The starting design was a 65-residue minibinder against the cellulose/chitin binding protein BQ2027_MB2009 from Mycobacterium bovis.

Target sequence, possibly a single domain of the protein: ATARATLSVTSTWQTGFIARFTITNSSTAPLTDWKLEFDLPAGESVLHTWNSTVARSGTHYVLSPANWNRIIAPGGSATGGLRGGLTGSYSPPSSCLLNGQYPCT

Starting binder sequence: MLEEAKAEFEKVTGLKNPELVSKEEDEVFFKATETKDGDSYHHTFIFILDDDGKVHFAYDANKIN

Backbone model:
């Protein structure tokens, strides 16, 4: 794979959670205008993000880059995070894809 | 609440003398500068206070000077 993403929960509590993401460009060309998408189960939502913007459609979320991390140089990475809302038990995101192509790891 | 966030800041980052930039009801933002190999890294650290008063480290945004 020429690029990969991780999306990992780092904290949970009764009404929320925090997750972090890293986008890594392992190719020899710049990775431009990346997007990171995933589904959250019912009871979970994205309240806001860091170093990205978010769009929601039902239970599906798409993170788009901020201006300063829109282009990831070869061998480089971009990081960010999100704060989620939570009711009930936490379950991790599913169907996570980078650029609609690379499953998250 | 602020003192607890500062304590967690020092525990998580190992840095001292955080500068409070802003505080929303449950989000606290600290700035700190780290100098390494002649480069200055300007961090913005974000912490979340939950309903029980516990502090959660959310994110570290940093920049190279």
């Amino acid at each position: 794979a020429t690029a990969r993403a991780t999306l990992s929960v780092t904290s949970t509590w009764q009404t929320g959670f925090i997750a972090r993401f890293t986008i890594t460009n392992s190719s020899t060309a710049p990775l431009t205008d990346w997007k990171l998408e995933f589904d959250l189960p019912a009871g979970e939502s994205v309240l806001h993000t860091w170093n990205s913007t978010v769009a929601r459609s039902g239970t599906h979320y798409v993170l788009s880059p901020a201006n300063w991390n829109r282009i990831i140089a070869p061998g480089g990475s971009a990081t960010g995070g999100l704060r989620g809302g939570l009711t009930g038990s936490y379950s991790p995101p599913s169907s996570c894809l980078l650029n609609g192509q690379y499953p998250c790891t | 609440m602020l003192e607890e966030a500062k304590a967690e800041f020092e525990k998580v980052t190992g840095l001292k003398n955080p500068e409070l930039v802003s505080k929303e009801e449950d989000e606290v933002f600290f700035k700190a500068t780290e100098t390494k190999d002649g480069d200055s890294y300007h961090h913005t650290f974000i912490f979340i206070l939950d309903d029980d008063g516990k502090v959660h480290f959310a994110y570290d945004a940093n920049k190279i000077n």

All structures and outcomes were computed rather than measured, with each effect judged by comparing predicted interfaces. Below, target residues are marked as such, and all others belong to the binder.

The binder laid its sheet across the target's strands. On strand 3, I46 rested on target W50, I48 on target W13 and R83, and D50 on target W13. On strand 4, H56 met target S11 and W13, while A58 touched target I18 and W50 and hydrogen-bonded through its backbone to target R20. Y59 lay against target W50, N51 and G80, with hydrogen bonds to target N51 and the backbone of target T79. D26 and E27 formed salt bridges with target R83, and E27 also hydrogen-bonded to target H48. This was the first working design.

## Candidate 1

I48K/Y59S — predicted call: worse. No reliable pose emerged. Lysine put a positive charge where I48 had touched target R83, and serine removed the ring that had covered target W50. Either could have contributed, and neither was kept.

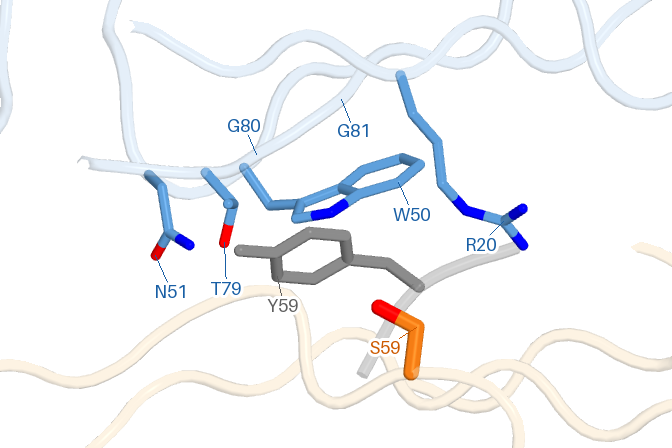
Y59S near target W50, N51 and T79, with the old side chain gray, the new one orange and target residues blue. The close-ups each come from a single predicted structure, whose polar contacts are dashed; the text follows the consensus of the predictions, so the two can differ.

## Candidate 2

K23E/D26N/I48V was expected to leave binding about as it was. Position 23, on strand 1, had no lasting contact either way. N26 lost the loop's salt bridge to target R83, but E25 formed one, perhaps compensating. V48 stayed against target W13 and R83 and also reached target I18 and W50. The working design was unchanged.

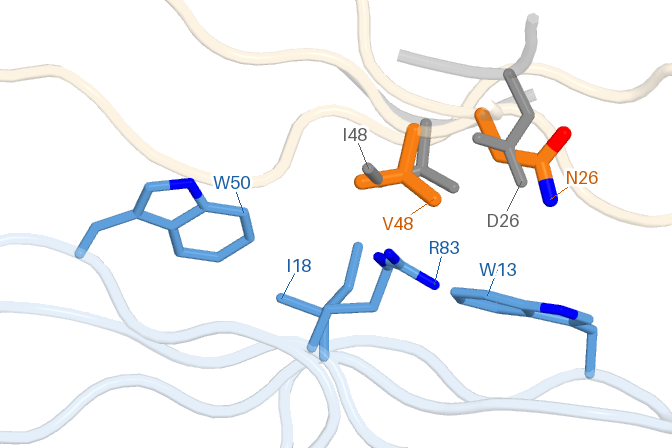
I48V and D26N with target W13, I18, W50 and R83.

## Candidate 3

When H56I/Y59H was introduced, the prediction was far tighter binding. I56 kept target W13 but left target S11. H59 gave up the tyrosine's contacts and made a backbone hydrogen bond to target R20. The binder shifted, bringing F29 and T44 onto target W50 and H42 onto target W68, while A58 left target I18. Broader coverage of the tryptophans may explain the gain, though the pair did not show each change's share. Both entered the working design.

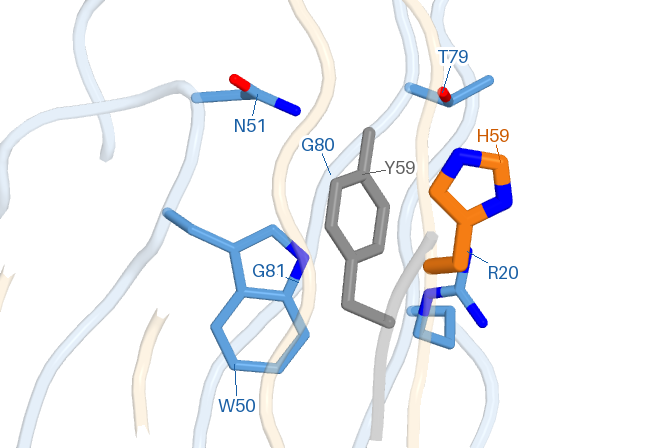
Y59H with target R20, W50, N51 and T79.

## Candidate 4

Binding was evaluated for T44H/N62M, which hurt it in the model. On strand 3, H44 still touched target W50 but lacked the threonine's hydrogen bond to target N51. On strand 4, M62 traded hydrogen bonds with the side chain and backbone of target T79 for contact with target A78. Losing these polar links was a plausible cause, and the pair was dropped.

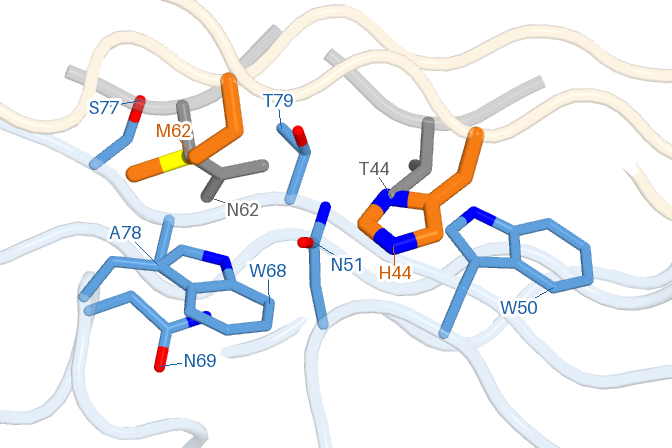
N62M and T44H with target W50, N51, A78 and T79.

## Candidate 5

What was modeled here was A58W/N62L, and it appeared to impair binding severely. The binder could not be placed with confidence. A58 had sat against target R20 and W50, probably with little room for tryptophan, and leucine's side chain could not reproduce the hydrogen bonding of N62 to target T79. Neither change was retained.

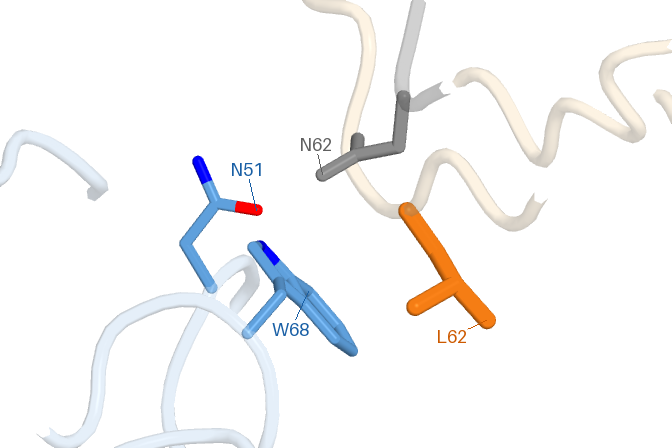
N62L near target N51 and W68, with the old binder laid onto the new pose.

## Candidate 6

F30L/K31P — computed call: worse. Neither strand 2 position held a steady target contact before or after. Elsewhere, H42 gained a hydrogen bond to target W68, but D26 lost its salt bridge to target R83 and A58 left target R20. Proline lacks the backbone NH used in sheet pairing, and leucine may have altered internal packing, so the harm was probably indirect. The working design stood.

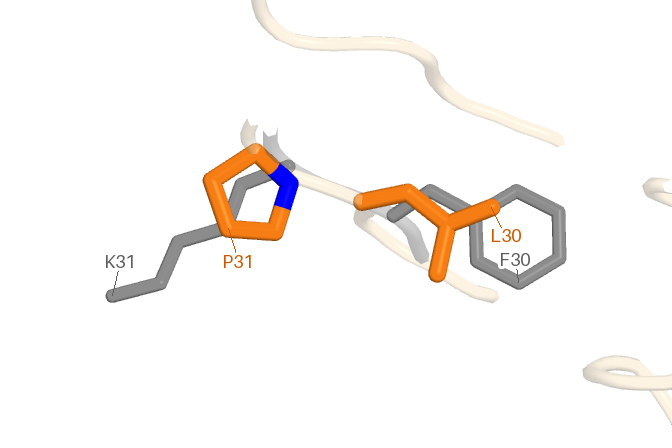
F30L and K31P, with no target residue close enough to be drawn.

## Candidate 7

A61V was expected to weaken binding greatly. A61, on strand 4, had only grazed target T79, yet valine left no dependable pose. That slight contact did not explain so large an effect, although a branched side chain may have crowded the strand's approach. Alanine stayed.

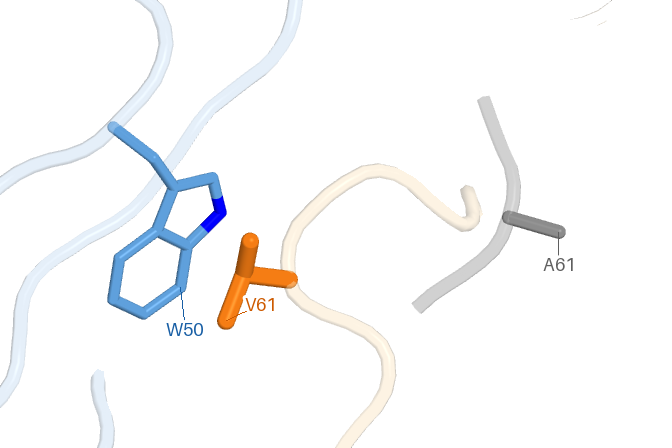
A61V near target W50, with the old binder laid onto the new pose.

## Candidate 8

With I48Q/N62Y introduced, the model showed far looser binding. Q48 hydrogen-bonded to target R83 but lost target I18. Y62 preserved the hydrogen bonds to target T79 and reached target W68, N69 and A78. Meanwhile, E27 lost its hydrogen bond to target H48 and T44 left target W50. Polarity in a greasy patch or bulk at position 62 may have outweighed the new contacts. Both changes were set aside.

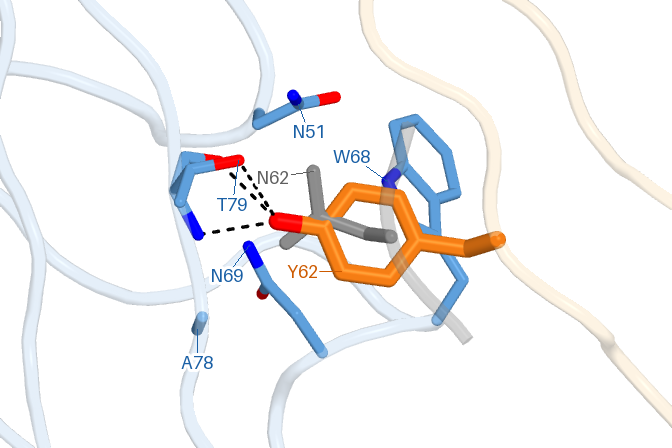
N62Y with target W68, N69, A78 and T79.

## Candidate 9

Binding was computed for I56H, which hurt it badly. The restored histidine kept target W13 and hydrogen-bonded to target S11, but the binder shifted: F29 and T44 left target W50, and H42 left target W68. These were the contacts gained in candidate 3, suggesting that in this background the pose depended on isoleucine. The working design kept I56.

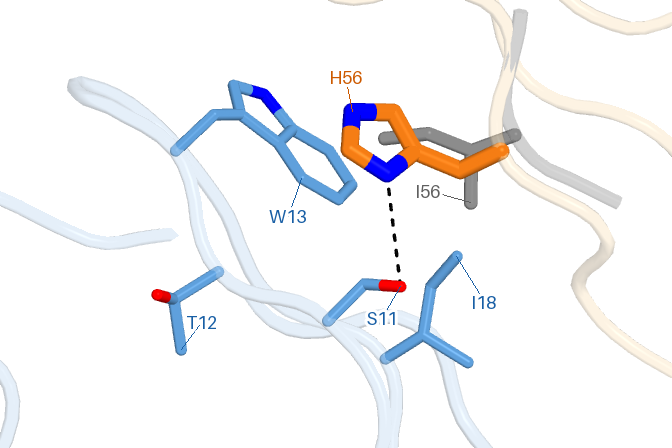
I56H with target S11, T12, W13 and I18.

## Candidate 10

H42W/A61N/N62L was modeled next and appeared to impair binding heavily. No trustworthy arrangement was found. The changes enlarged the residue facing target W68, added bulk at position 61 and removed the amide beside target T79. Their effects could not be separated, and none was carried forward.

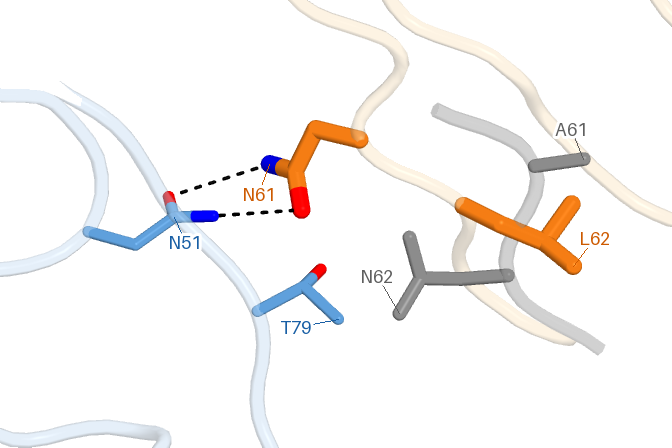
N62L and A61N near target N51 and T79, with the old binder laid onto the new pose.

## Candidate 11

F29M — predicted call: slightly better. On strand 2, phenylalanine had pressed against target H48 and W50, whereas the slimmer, more flexible methionine only brushed target H48. The contacts did not explain the small gain. M29 joined the working design.

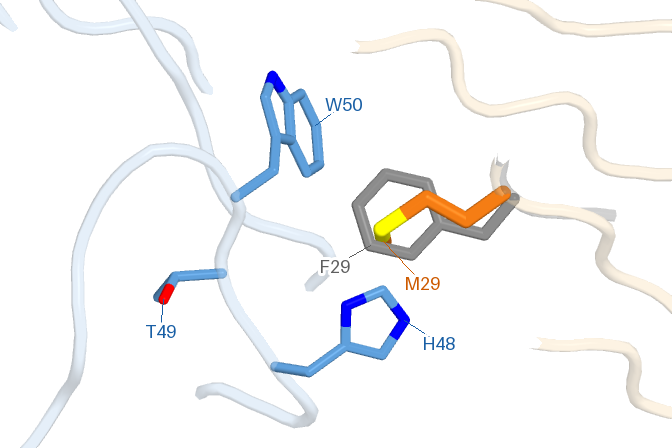
F29M with target H48, T49 and W50.

## Candidate 12

T44F/H59Y was expected to weaken binding sharply. The binder's placement became uncertain. T44 had touched target W50 and hydrogen-bonded to target N51, a bond phenylalanine's ring could not supply. H59 had bonded to target R20 through its backbone, and the larger tyrosine may have fitted this pose poorly. Both changes were discarded.

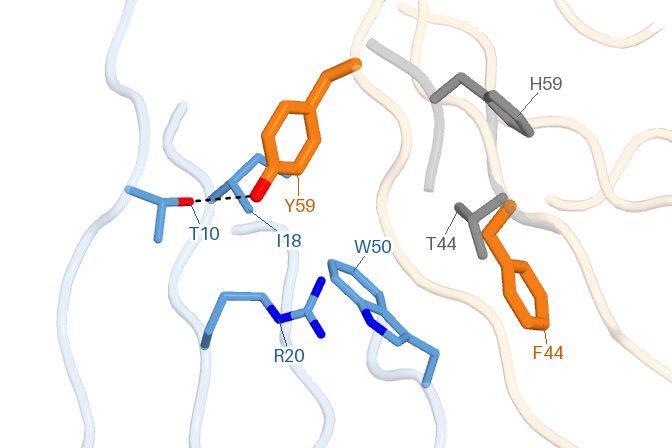
H59Y and T44F near target I18, R20 and W50, with the old binder laid onto the new pose.

## Candidate 13

Introducing I48W/N62S/I64W gave much looser predicted binding. No convincing pose remained. I48 had nestled among target W13, I18 and R83, where tryptophan may have been too large. Serine shortened the residue bonding to target T79, and loop residue I64 had only skimmed target W68. No single change could be blamed, and none was kept.

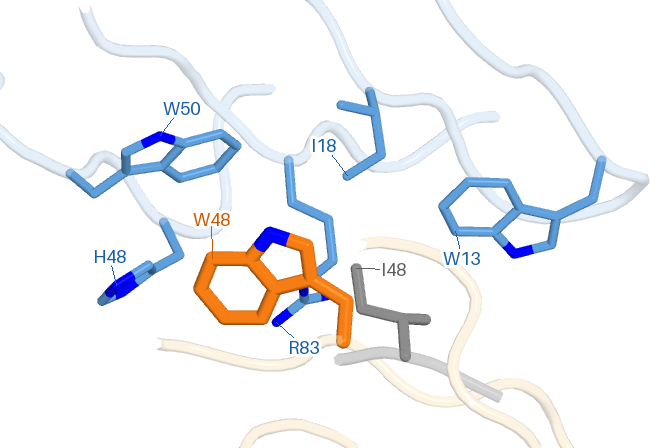
I48W with target W13, I18, W50 and R83.

## Candidate 14

Binding was evaluated for H42F/D51H, which was predicted to hurt it greatly. The model settled on no clear pose. H42 had leaned on target W68, and loop residue D51 had hydrogen-bonded to target T15 and the backbone of target Q14 and T15. Aspartate readily accepts such bonds, so its loss was a plausible cost, though phenylalanine may have contributed. The working design was left alone.

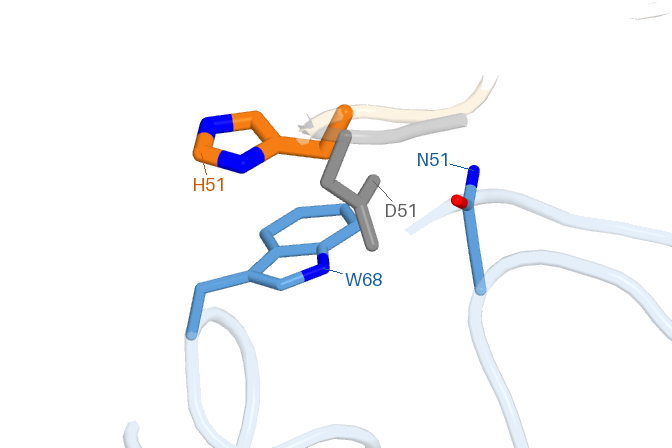
D51H with target N51 and W68, with the old binder laid onto the new pose.

## Candidate 15

What was modeled in this case was H42R/I46V, and it appeared to enhance binding slightly. Both strand 3 positions kept their partners, R42 on target W68 and V46 on target W50. N62 also reached target W68, while N65 lost a hydrogen bond to the backbone of target I71. Arginine can lie favorably against an aromatic ring, but the smaller valine may equally have helped. Both were carried forward.

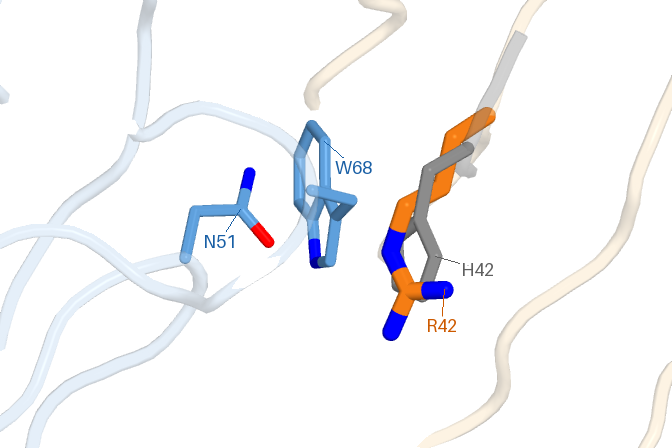
H42R with target N51 and W68.

## Candidate 16

T33L/I56H/D60E — modeled call: better. Position 33, on strand 2, had no stable target contact in either form. H56 touched target S11 as well as target W13. On strand 4, E60 retained the salt bridge to target R20 and the hydrogen bond to target T79, lost a hydrogen bond to target W50, and now lay along target R20. R42 gained a hydrogen bond to target N51, while A58 and H59 let go of target R20.

Unlike in candidate 9, histidine at position 56 was tolerated, perhaps because other residues now held the pose. All three changes entered the working design.

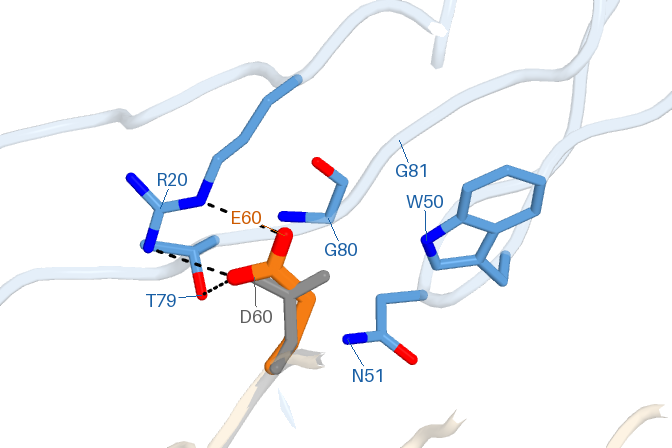
D60E with target R20, W50, T79 and G80.

## Candidate 17

R42H was expected to weaken binding by a wide margin. Arginine had spanned target N51 and W68, whereas histidine made no lasting contact. The binder shifted, drawing F57 and A58 to target R20 and pulling E27 off target H48 and R83, and M29 off target W50. Histidine had served here earlier, so the need for arginine's reach seemed specific to this background. R42 stayed.

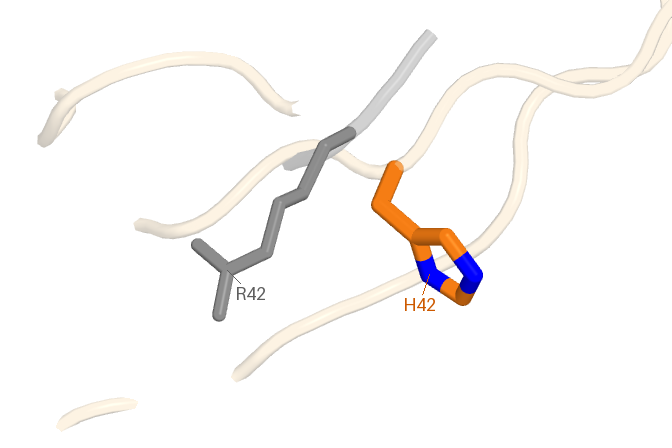
R42H with the old binder laid onto the new pose and no target residue close enough to be drawn.

## Candidate 18

When E60D was introduced, the computed result was far looser binding. Aspartate, a methylene shorter, lost the hold on target R20, T79 and G80, and the binder shifted much as in candidate 17. D60 had reached these partners in a design carrying I56, which suggested that designs with H56 needed both E60 and R42 to hold the pose. E60 was retained.

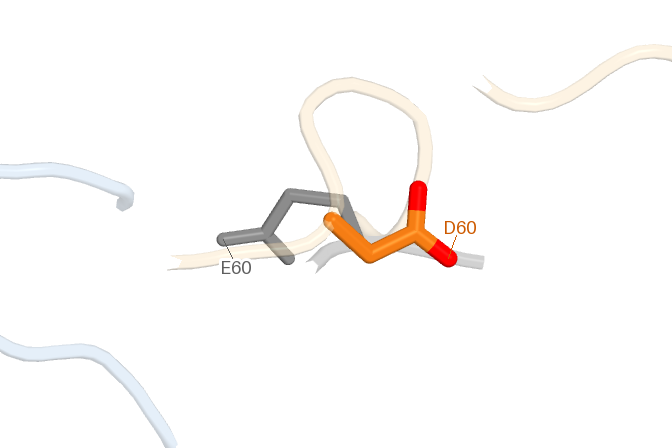
E60D with the old binder laid onto the new pose and no target residue close enough to be drawn.

## The final design

Candidate 16 was the best overall, with far better predicted binding than the start and a confidently modeled interface. It carried F29M/T33L/H42R/I46V/Y59H/D60E, position 56 having returned to histidine.

Final binder sequence: MLEEAKAEFEKVTGLKNPELVSKEEDEVMFKALETKDGDSYRHTFVFILDDDGKVHFAHEANKIN

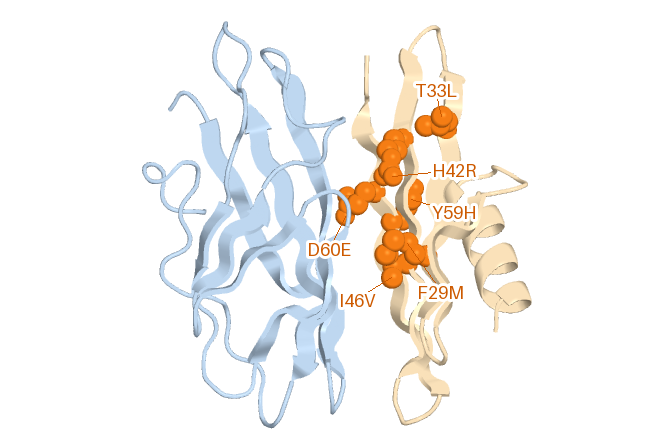
The whole final complex, with the target pale blue, the binder pale orange and side chains that differ from the start as orange spheres.

## What the target wants

The predictions favored a sheet that covered the target's exposed tryptophans, mostly with small or medium side chains. M29, T44, V46 and A58 surrounded target W50. An aliphatic residue at position 48 met target W13 and I18, helped at target W13 by D50 and H56, while R42, N62 and I64 covered target W68.

Around that surface, they favored well-placed polar groups: acids at positions 26 and 27 for target R83, aspartate at 51 for target T15, a small hydroxyl at 44 for target N51, and an amide at 62 for target T79. Most of these preferences came from combined changes and remained tentative. Single changes gave firmer support to alanine at 61 and, in the final background, to the long side chains of R42, reaching target N51 and W68, and E60, reaching target R20 and T79. Position 56 depended on context, with isoleucine preferred earlier and histidine accepted alongside R42 and E60.

The predictions disfavored candidates that put proline in strand 2, large rings at 44, 48, 58 or 62, polar or charged residues at 48, or nonpolar residues at 62. Extra local contacts did not ensure better predicted binding, particularly when they came with a shift away from target W50 and W68.